The target is a tail assembly chaperone: MEIELNINGEIKKFTRTKPLSLADTLLALELQLKQQKRAEKESETAKDLKDNLSDICEFLSKFFDNQFSLKEAYEGLDPKSIATVNRFVEQALGGEDENL

The starting binder is a nanobody, numbered sequentially along its chain: QVQLQESGGGLVQAGGSLRLSCTTSGFNMRFYPLSWFRQAPGEEREFVGEIFSLVDSTRYADSVKGRFTISRDNAKNTFYLQMNSLKTEDTAVYYCARAIPGLRLKPTPENYGPWGQGTQVTVSS

This is the structural model for those sequences.
Amino acid sequence: MEIELNINGEIKKFTRTKPLSLADTLLALELQLKQQKRAEKESETAKDLKDNLSDICEFLSKFFDNQFSLKEAYEGLDPKSIATVNRFVEQALGGEDENL
Amino acid sequence: QVQLQESGGGLVQAGGSLRLSCTTSGFNMRFYPLSWFRQAPGEEREFVGEIFSLVDSTRYADSVKGRFTISRDNAKNTFYLQMNSLKTEDTAVYYCARAIPGLRLKPTPENYGPWGQGTQVTVSS
Repeated sequence: MEIELNINGEIKKFTRTKPLSLADTLLALELQLKQQKRAEKESETAKDLKDNLSDICEFLSKFFDNQFSLKEAYEGLDPKSIATVNRFVEQALGGEDENL
Repeated sequence: QVQLQESGGGLVQAGGSLRLSCTTSGFNMRFYPLSWFRQAPGEEREFVGEIFSLVDSTRYADSVKGRFTISRDNAKNTFYLQMNSLKTEDTAVYYCARAIPGLRLKPTPENYGPWGQGTQVTVSS
């Protein structure tokens, strides 16, 4: 599994080589629980949006064994890469690959 | 492959009850928030309710609170929408959907998928 980040004007590629485990499932479930609590609020604020993006970046950093920081993910992830992040979360939850 | 399929729709008189089912495959549904939406002719899909992952806590649109109940049976890979005290305004095609993992701000259609094909509920006066 791979992700690209723009770090200091350079595109850097990061690779996850570990097999998926229940530790990854826990990371994904923790992200979902934070999102559930935020979704129970019926009104969305700018802080809620920022907090949700930060939680996603924290998941990414931990999922890739801290090869990059939360800040590096937040500043370097192409917004169009959200679909890729969704795939990583789904795989961590034991879901089927969309490309099958 | 991730699949969802609704069933149990039909014609029912106002004040009556109906139970919809959504059968799932290709994912562990305990790990995902699961939702019901509905769409009347000429309108956008409207959020009805959702059961959260890991726990059985639920939330509902104001228009259905107290009348509709969502539950799940993980052993059967199925979750349900129990609709009581039905009104003609509840007439719609009802869809079940899985929340898109990793992106959830509001219960709007773009934050859900894949979707089932829909089941028609018609409430007559």

All structures and binding outcomes here are computed predictions, not measurements.

Is this binder improved by Y32F/S53F? The replacements fall in CDR1 and CDR2 of the starting design, whose contacts are unknown because it cannot be placed reliably on the target.

It appears not; predicted binding hardly changes. F32 lies against target E90 and L93, while F53 meets target L29, Q32, L33 and Q36 and hydrogen-bonds to Q36 through its backbone. These contacts do not explain the lack of gain. The starting design remains the template, the best design so far, on which each trial builds.

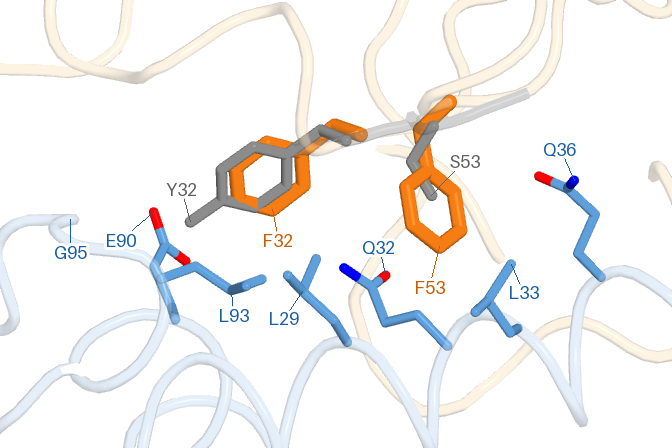
Y32F/S53F near target L29, Q32, L33, Q36, E90 and L93, with old side chains gray, new ones orange and target residues blue. These views use one predicted model apiece and draw its polar contacts as dashes; the discussion ignores those that don't recur across predictions.

Is binding stronger or weaker with R104G/K106R, which replaces two CDR3 residues that have no reliably modelled partners?

Stronger, by prediction, and this variant becomes the template. G104 grazes target Q35 and N52, and R106 rests against target E44. Glycine may let the loop fit closer to the target's helices, and arginine suits an acidic neighbor, but the trial cannot separate the two effects.

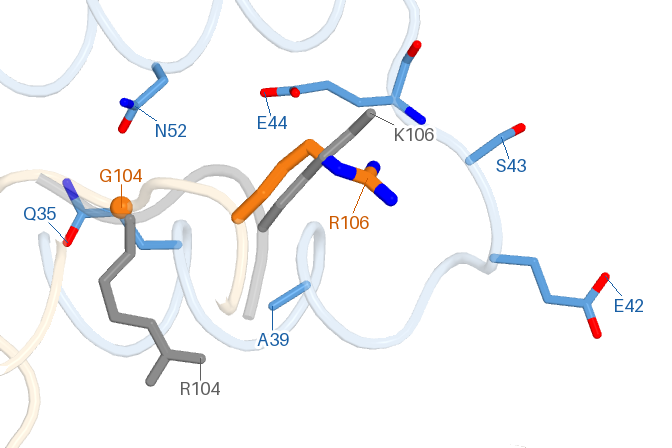
R104G/K106R with target Q35, A39, E44 and N52.

True or false: the F31R variant binds less tightly than the template? In CDR1, F31 touches target T25, L29 and L93, and its backbone hydrogen-bonds to target Q32.

False; predicted binding is roughly equal, and the template stays. R31 keeps those contacts except T25 and adds a hydrogen bond to the backbone of target L93. Elsewhere, binder G26 gains a backbone-to-backbone bond with target D97, while binder R106 leaves target E44. The gains and losses may cancel.

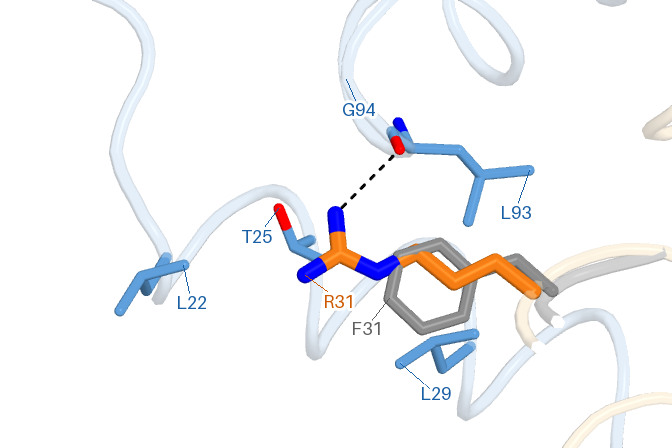
F31R with target L22, T25, L29, L93 and G94.

Would the binder lose grip with L105G, which removes a CDR3 side chain that has no lasting contact with the target?

No, its grip is predicted to tighten, and L105G joins the template. G105 only brushes target E44 and N52, but the backbones of binder P101 and G102 now hydrogen-bond to target N86 and Q32, respectively. The benefit is probably indirect: a small, flexible residue may let the rest of the loop settle.

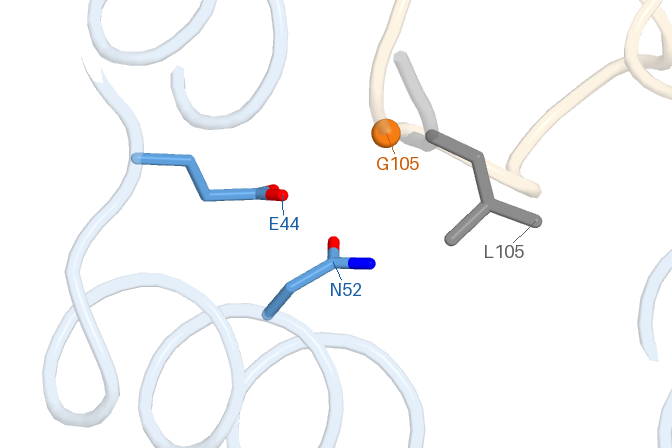
L105G beside target E44 and N52.

What happens when the binder carries F27Y/P101R? F27 in CDR1 skims target G95, while P101 in CDR3 sits against target V89 and E90 and makes the backbone bond to N86.

Predicted binding deteriorates sharply, and neither replacement is kept. The variant has no dependable placement on the target. Trading proline's compact, rigid ring for a long, charged chain may disturb CDR3, although F27Y could also contribute.

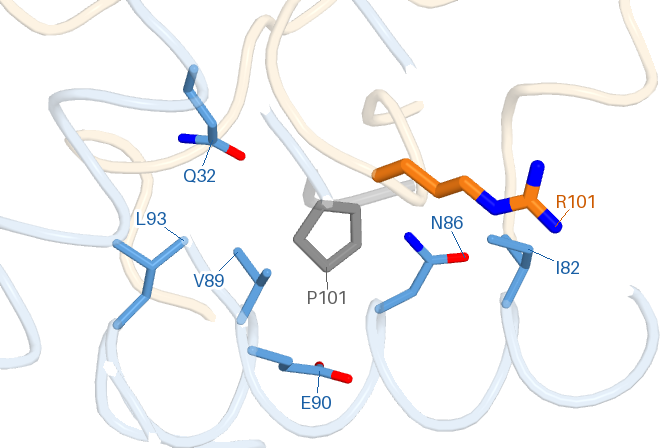
P101R laid onto the template's pose, near target Q32, N86, V89 and E90.

Does G105D do anything to binding at all, given that this CDR3 glycine only lightly touches target E44 and N52?

Yes, it greatly weakens predicted binding, so G105 stays. D105 contacts target A39, but binder P101 and G102 lose their backbone bonds to target N86 and Q32. These are the bonds that arrived with glycine. Since neither leucine nor aspartate supports them, the loop probably needs glycine's size or flexibility, and repulsion from target E44 may add to the cost.

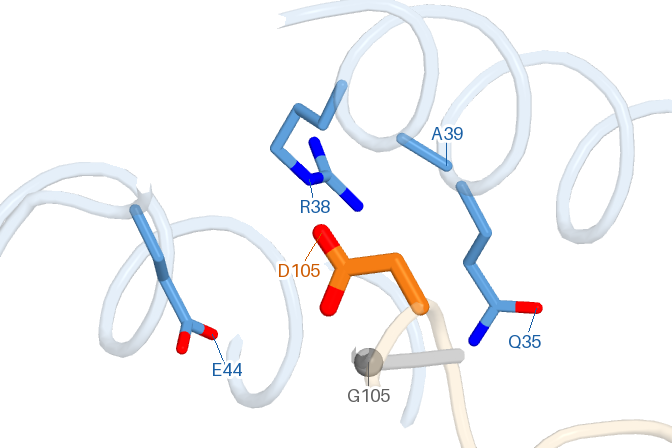
G105D with target Q35, R38, A39 and E44.

Is the template improved by R59I/G105R? In CDR2, R59 hydrogen-bonds to the backbone of target A39, and in CDR3, G105 lies at the edge of target E44 and N52.

It appears not; computed binding is far worse, and the pair is dropped. No trustworthy pose emerges. Isoleucine's side chain cannot make the hydrogen bond, and arginine puts bulk back at position 105, so either could be responsible.

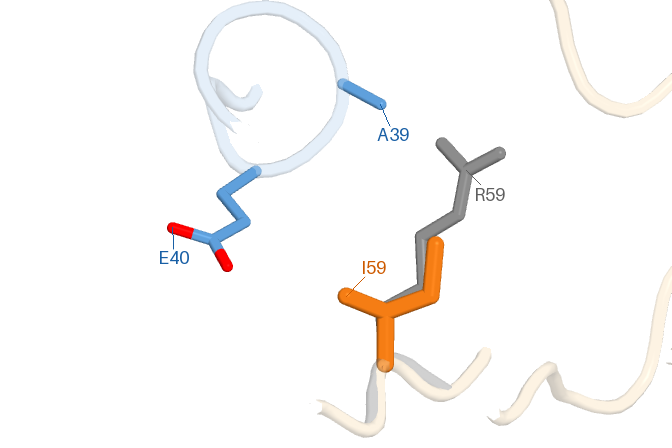
R59I laid onto the template's pose, beside target A39 and E40.

Which word fits the P101L/G104R variant's binding, stronger or weaker? In the template's CDR3, P101 engages target N86, V89 and E90, and G104 just reaches target Q35 and N52.

Weaker, by a wide predicted margin, so the template stands. The binder shifts: L101 touches target L31, V85, N86 and V89 and keeps the backbone bond to N86, while R104 meets target L49 and forms a salt bridge with E44. However, binder V2 loses target E96, binder F31 loses target T25, and binder G102 loses its bond to target Q32. Attractive local contacts apparently do not repay the disturbance to the wider interface.

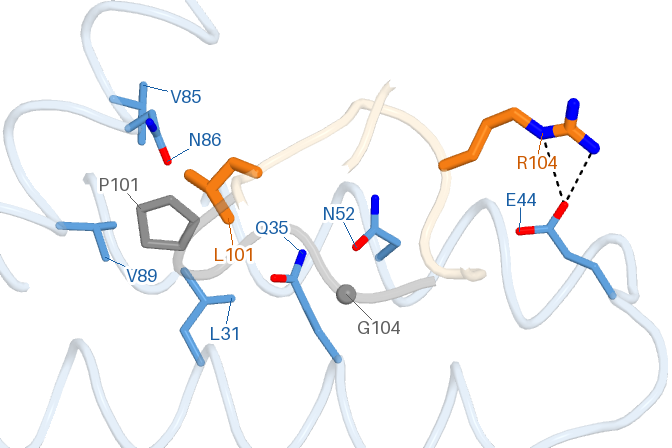
P101L/G104R with the old binder laid onto the new pose, near target L31, E44, V85, N86 and V89.

True or false: L103F makes the binder hold less tightly? This CDR3 leucine hydrogen-bonds through its backbone to target N52.

True, it is predicted to bind much less tightly, and L103 is retained. F103 makes only glancing contact with target Q35 and N86, and binder P101 loses its bond to N86. The rigid ring may fit poorly here and displace the neighboring backbone.

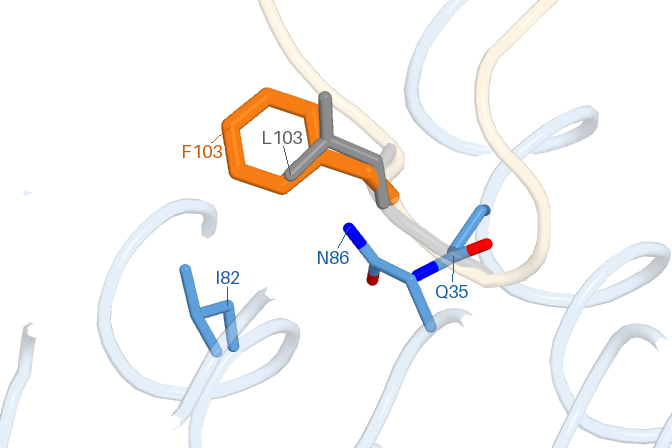
L103F with target Q35, I82 and N86.

If the P101T variant were made, would it lose grip? It replaces the CDR3 proline that rests on target V89 and E90 and bonds to N86.

Yes, its grip is expected to loosen greatly, so proline stays. No reliable complex is modelled. Threonine is close to proline in size but is polar and lacks the ring, suggesting that proline's nonpolar surface or its restraint on the backbone matters.

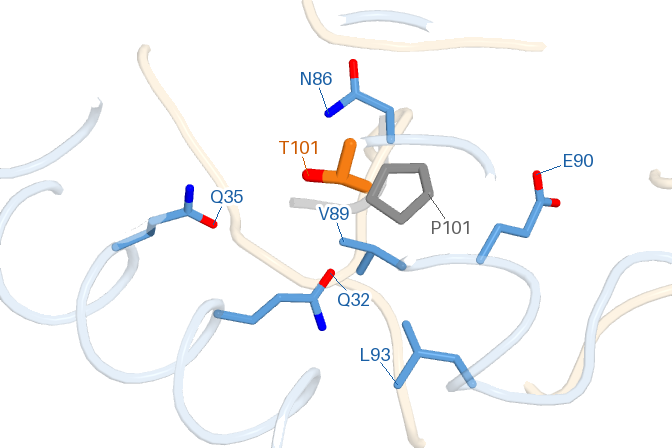
P101T laid onto the template's pose, near target N86, V89, E90 and L93.

What happens to binding with L103Y, at the CDR3 position whose backbone bonds to target N52?

Binding probably deteriorates severely: the prediction finds no settled pose, and the template is unchanged. Phenylalanine and tyrosine have now each fared badly alone, which points to the aromatic ring as the problem more than to tyrosine's hydroxyl.

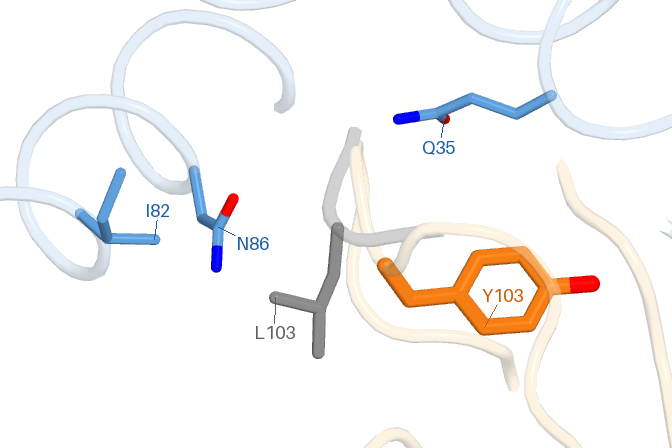
L103Y with target Q35, I82 and N86.

Does G26R/F31R do anything to binding? In CDR1, G26 grazes target G95, E96 and D97, while F31 contacts target T25, L29 and L93 and bonds through its backbone to Q32.

Yes, it strengthens predicted binding, and both replacements enter the template. R26 lies against target E98 and forms a backbone-to-backbone bond with D97. R31 again gives up target T25 and bonds to the backbone of L93, and binder Q1 gains a backbone bond to target E96. A positive charge plausibly suits this acidic stretch. F31R alone was neutral, which hints that R26 matters, but that trial used an earlier template and the two may cooperate.

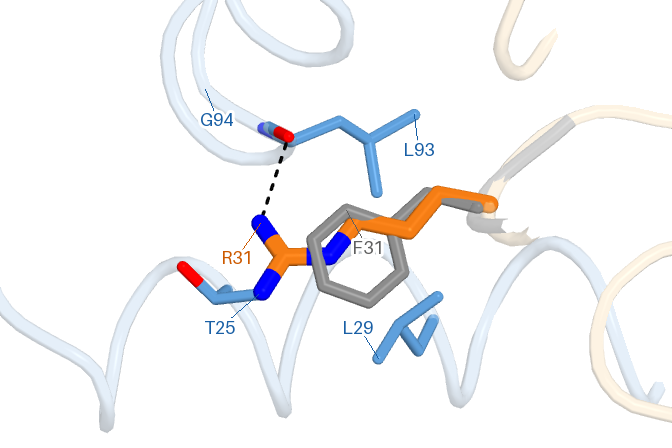
F31R with target T25, L29, L93 and G94.

Is the binder improved by L103F/G104D? In CDR3, L103 supplies the backbone bond to target N52, and G104 brushes target Q35 and N52.

It appears not; modelled binding worsens greatly, and neither replacement is carried forward. The variant cannot be placed with confidence. L103F was already costly alone on an earlier template, so the effect of the aspartate remains unknown.

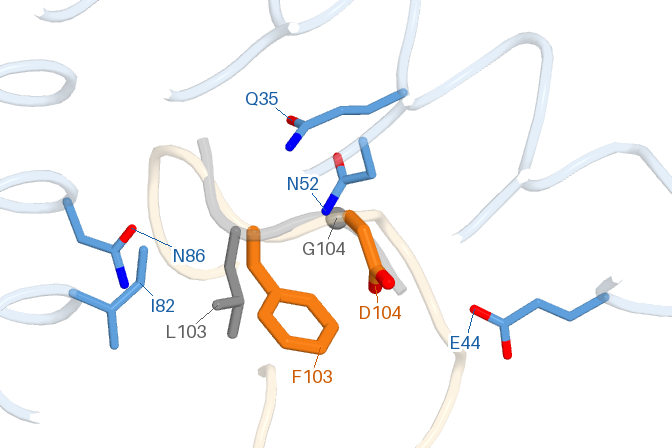
L103F/G104D with target Q35, E44, N52, I82 and N86.

Stronger or weaker: how does the binder fare with S53L, where the CDR2 serine makes only faint contact with target Q32 and Q36?

Neither; predicted binding is about equal, and the template keeps S53. L53 finds no consistent partner, although neighboring binder F52 gains contact with target Q32. Together with the neutral Y32F/S53F trial, this suggests that a larger hydrophobic side chain at position 53 offers little.

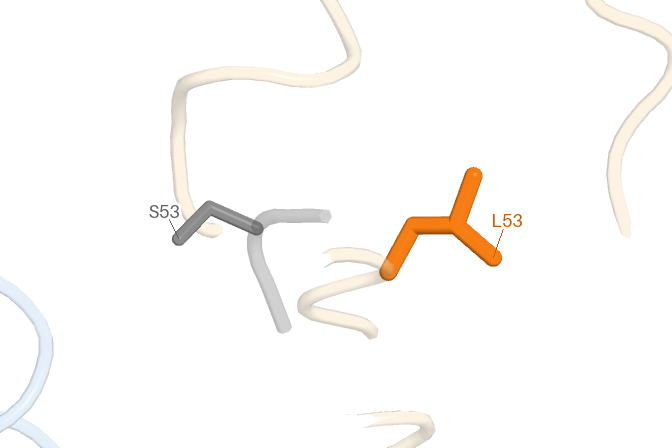
S53L, with the old binder laid onto the new pose and no target residue near enough to draw.

True or false: P101V/R106N binds less tightly than the template? In CDR3, P101 meets target N86, V89 and E90, and R106 leans on target E44.

True, it is predicted to bind far less tightly, and the pair is set aside. There is no dependable pose to inspect. The result fits the other losses of P101, even though valine is small and nonpolar, but removing the positive charge beside target E44 may also hurt.

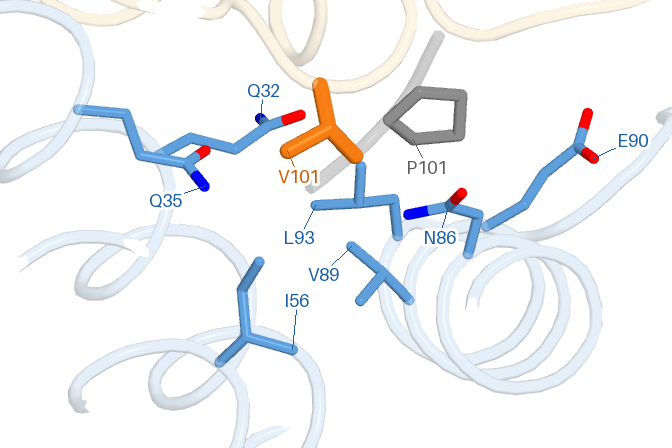
P101V laid onto the template's pose, near target Q32, I56, N86, V89 and E90.

Would the I100Y/L103H variant lose grip on the target? Within CDR3, I100 sits against target N86, and the L103 backbone bonds to target N52.

Yes, its computed grip loosens drastically, so the template stays. No convincing placement is found. Histidine puts another flat ring at position 103, in keeping with the earlier losses there, though tyrosine could also crowd target N86.

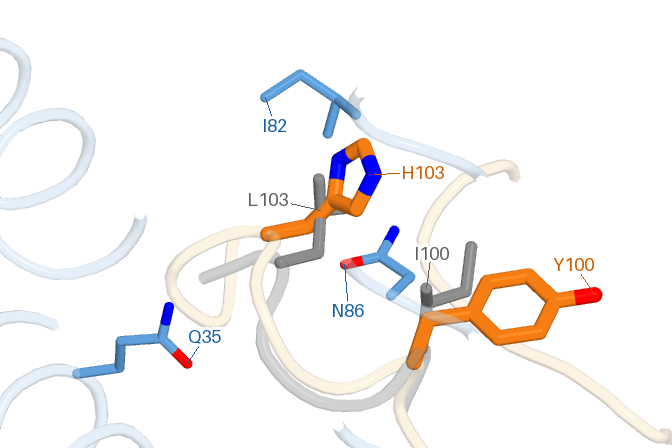
I100Y/L103H with target Q35, I82 and N86.

What happens when the binder carries R59Y, replacing the CDR2 arginine that hydrogen-bonds to the backbone of target A39?

Binding is predicted to improve, and R59Y is kept. Y59 gives up that bond and lies against target A39 and E40. Binder R31 gains contact with target T25, binder F52 with target Q32, and binder R106 bonds to the backbone of target R38. The ring may offer a broader surface to the end of this helix, helping all three loops seat.

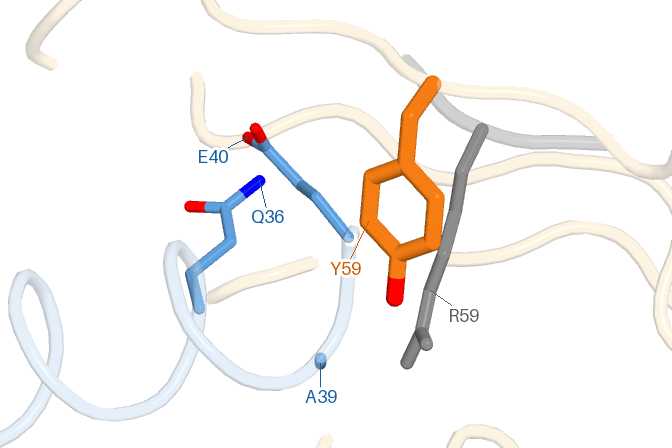
R59Y with target Q36, A39 and E40.

The best design overall carries G26R/F31R/R59Y/R104G/L105G/K106R. It has a confidently modelled interface and is predicted to bind far better than the starting design: QVQLQESGGGLVQAGGSLRLSCTTSRFNMRRYPLSWFRQAPGEEREFVGEIFSLVDSTYYADSVKGRFTISRDNAKNTFYLQMNSLKTEDTAVYYCARAIPGLGGRPTPENYGPWGQGTQVTVSS

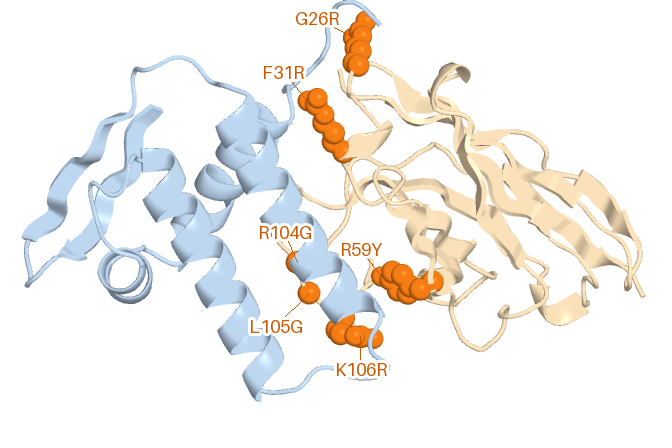
The final complex, with the target pale blue, the binder pale orange and side chains that differ from the start as orange spheres.

What does this target want from a binder?

The predictions favor a CDR3 that brings its backbone close to the target's amide side chains: binder P101 bonds to target N86, G102 to Q32 and Q35, and L103 to N52. This works best with proline at 101, leucine at 103 and glycine at 105, and probably glycine at 104, which was never changed alone. Arginines flank this stretch, with binder R98 forming a salt bridge to target E90 and binder R106 bonding to the backbone of target R38, A39 and K41.

In CDR1, they favor the arginine pair, R26 beside the target's acidic E96 and D97, and R31 across target T25, L29 and L93. In CDR2, nonpolar F52, L54 and V55 cover the target's L29 and L33 patch, and tyrosine at 59 suits target A39 and E40.

The predictions argue against replacing binder P101, putting an aromatic ring at 103 or adding a side chain at 105, and extra bulk at 53 brings no evident gain. New side-chain contacts seem a poor trade when they cost CDR3 its backbone hydrogen bonds.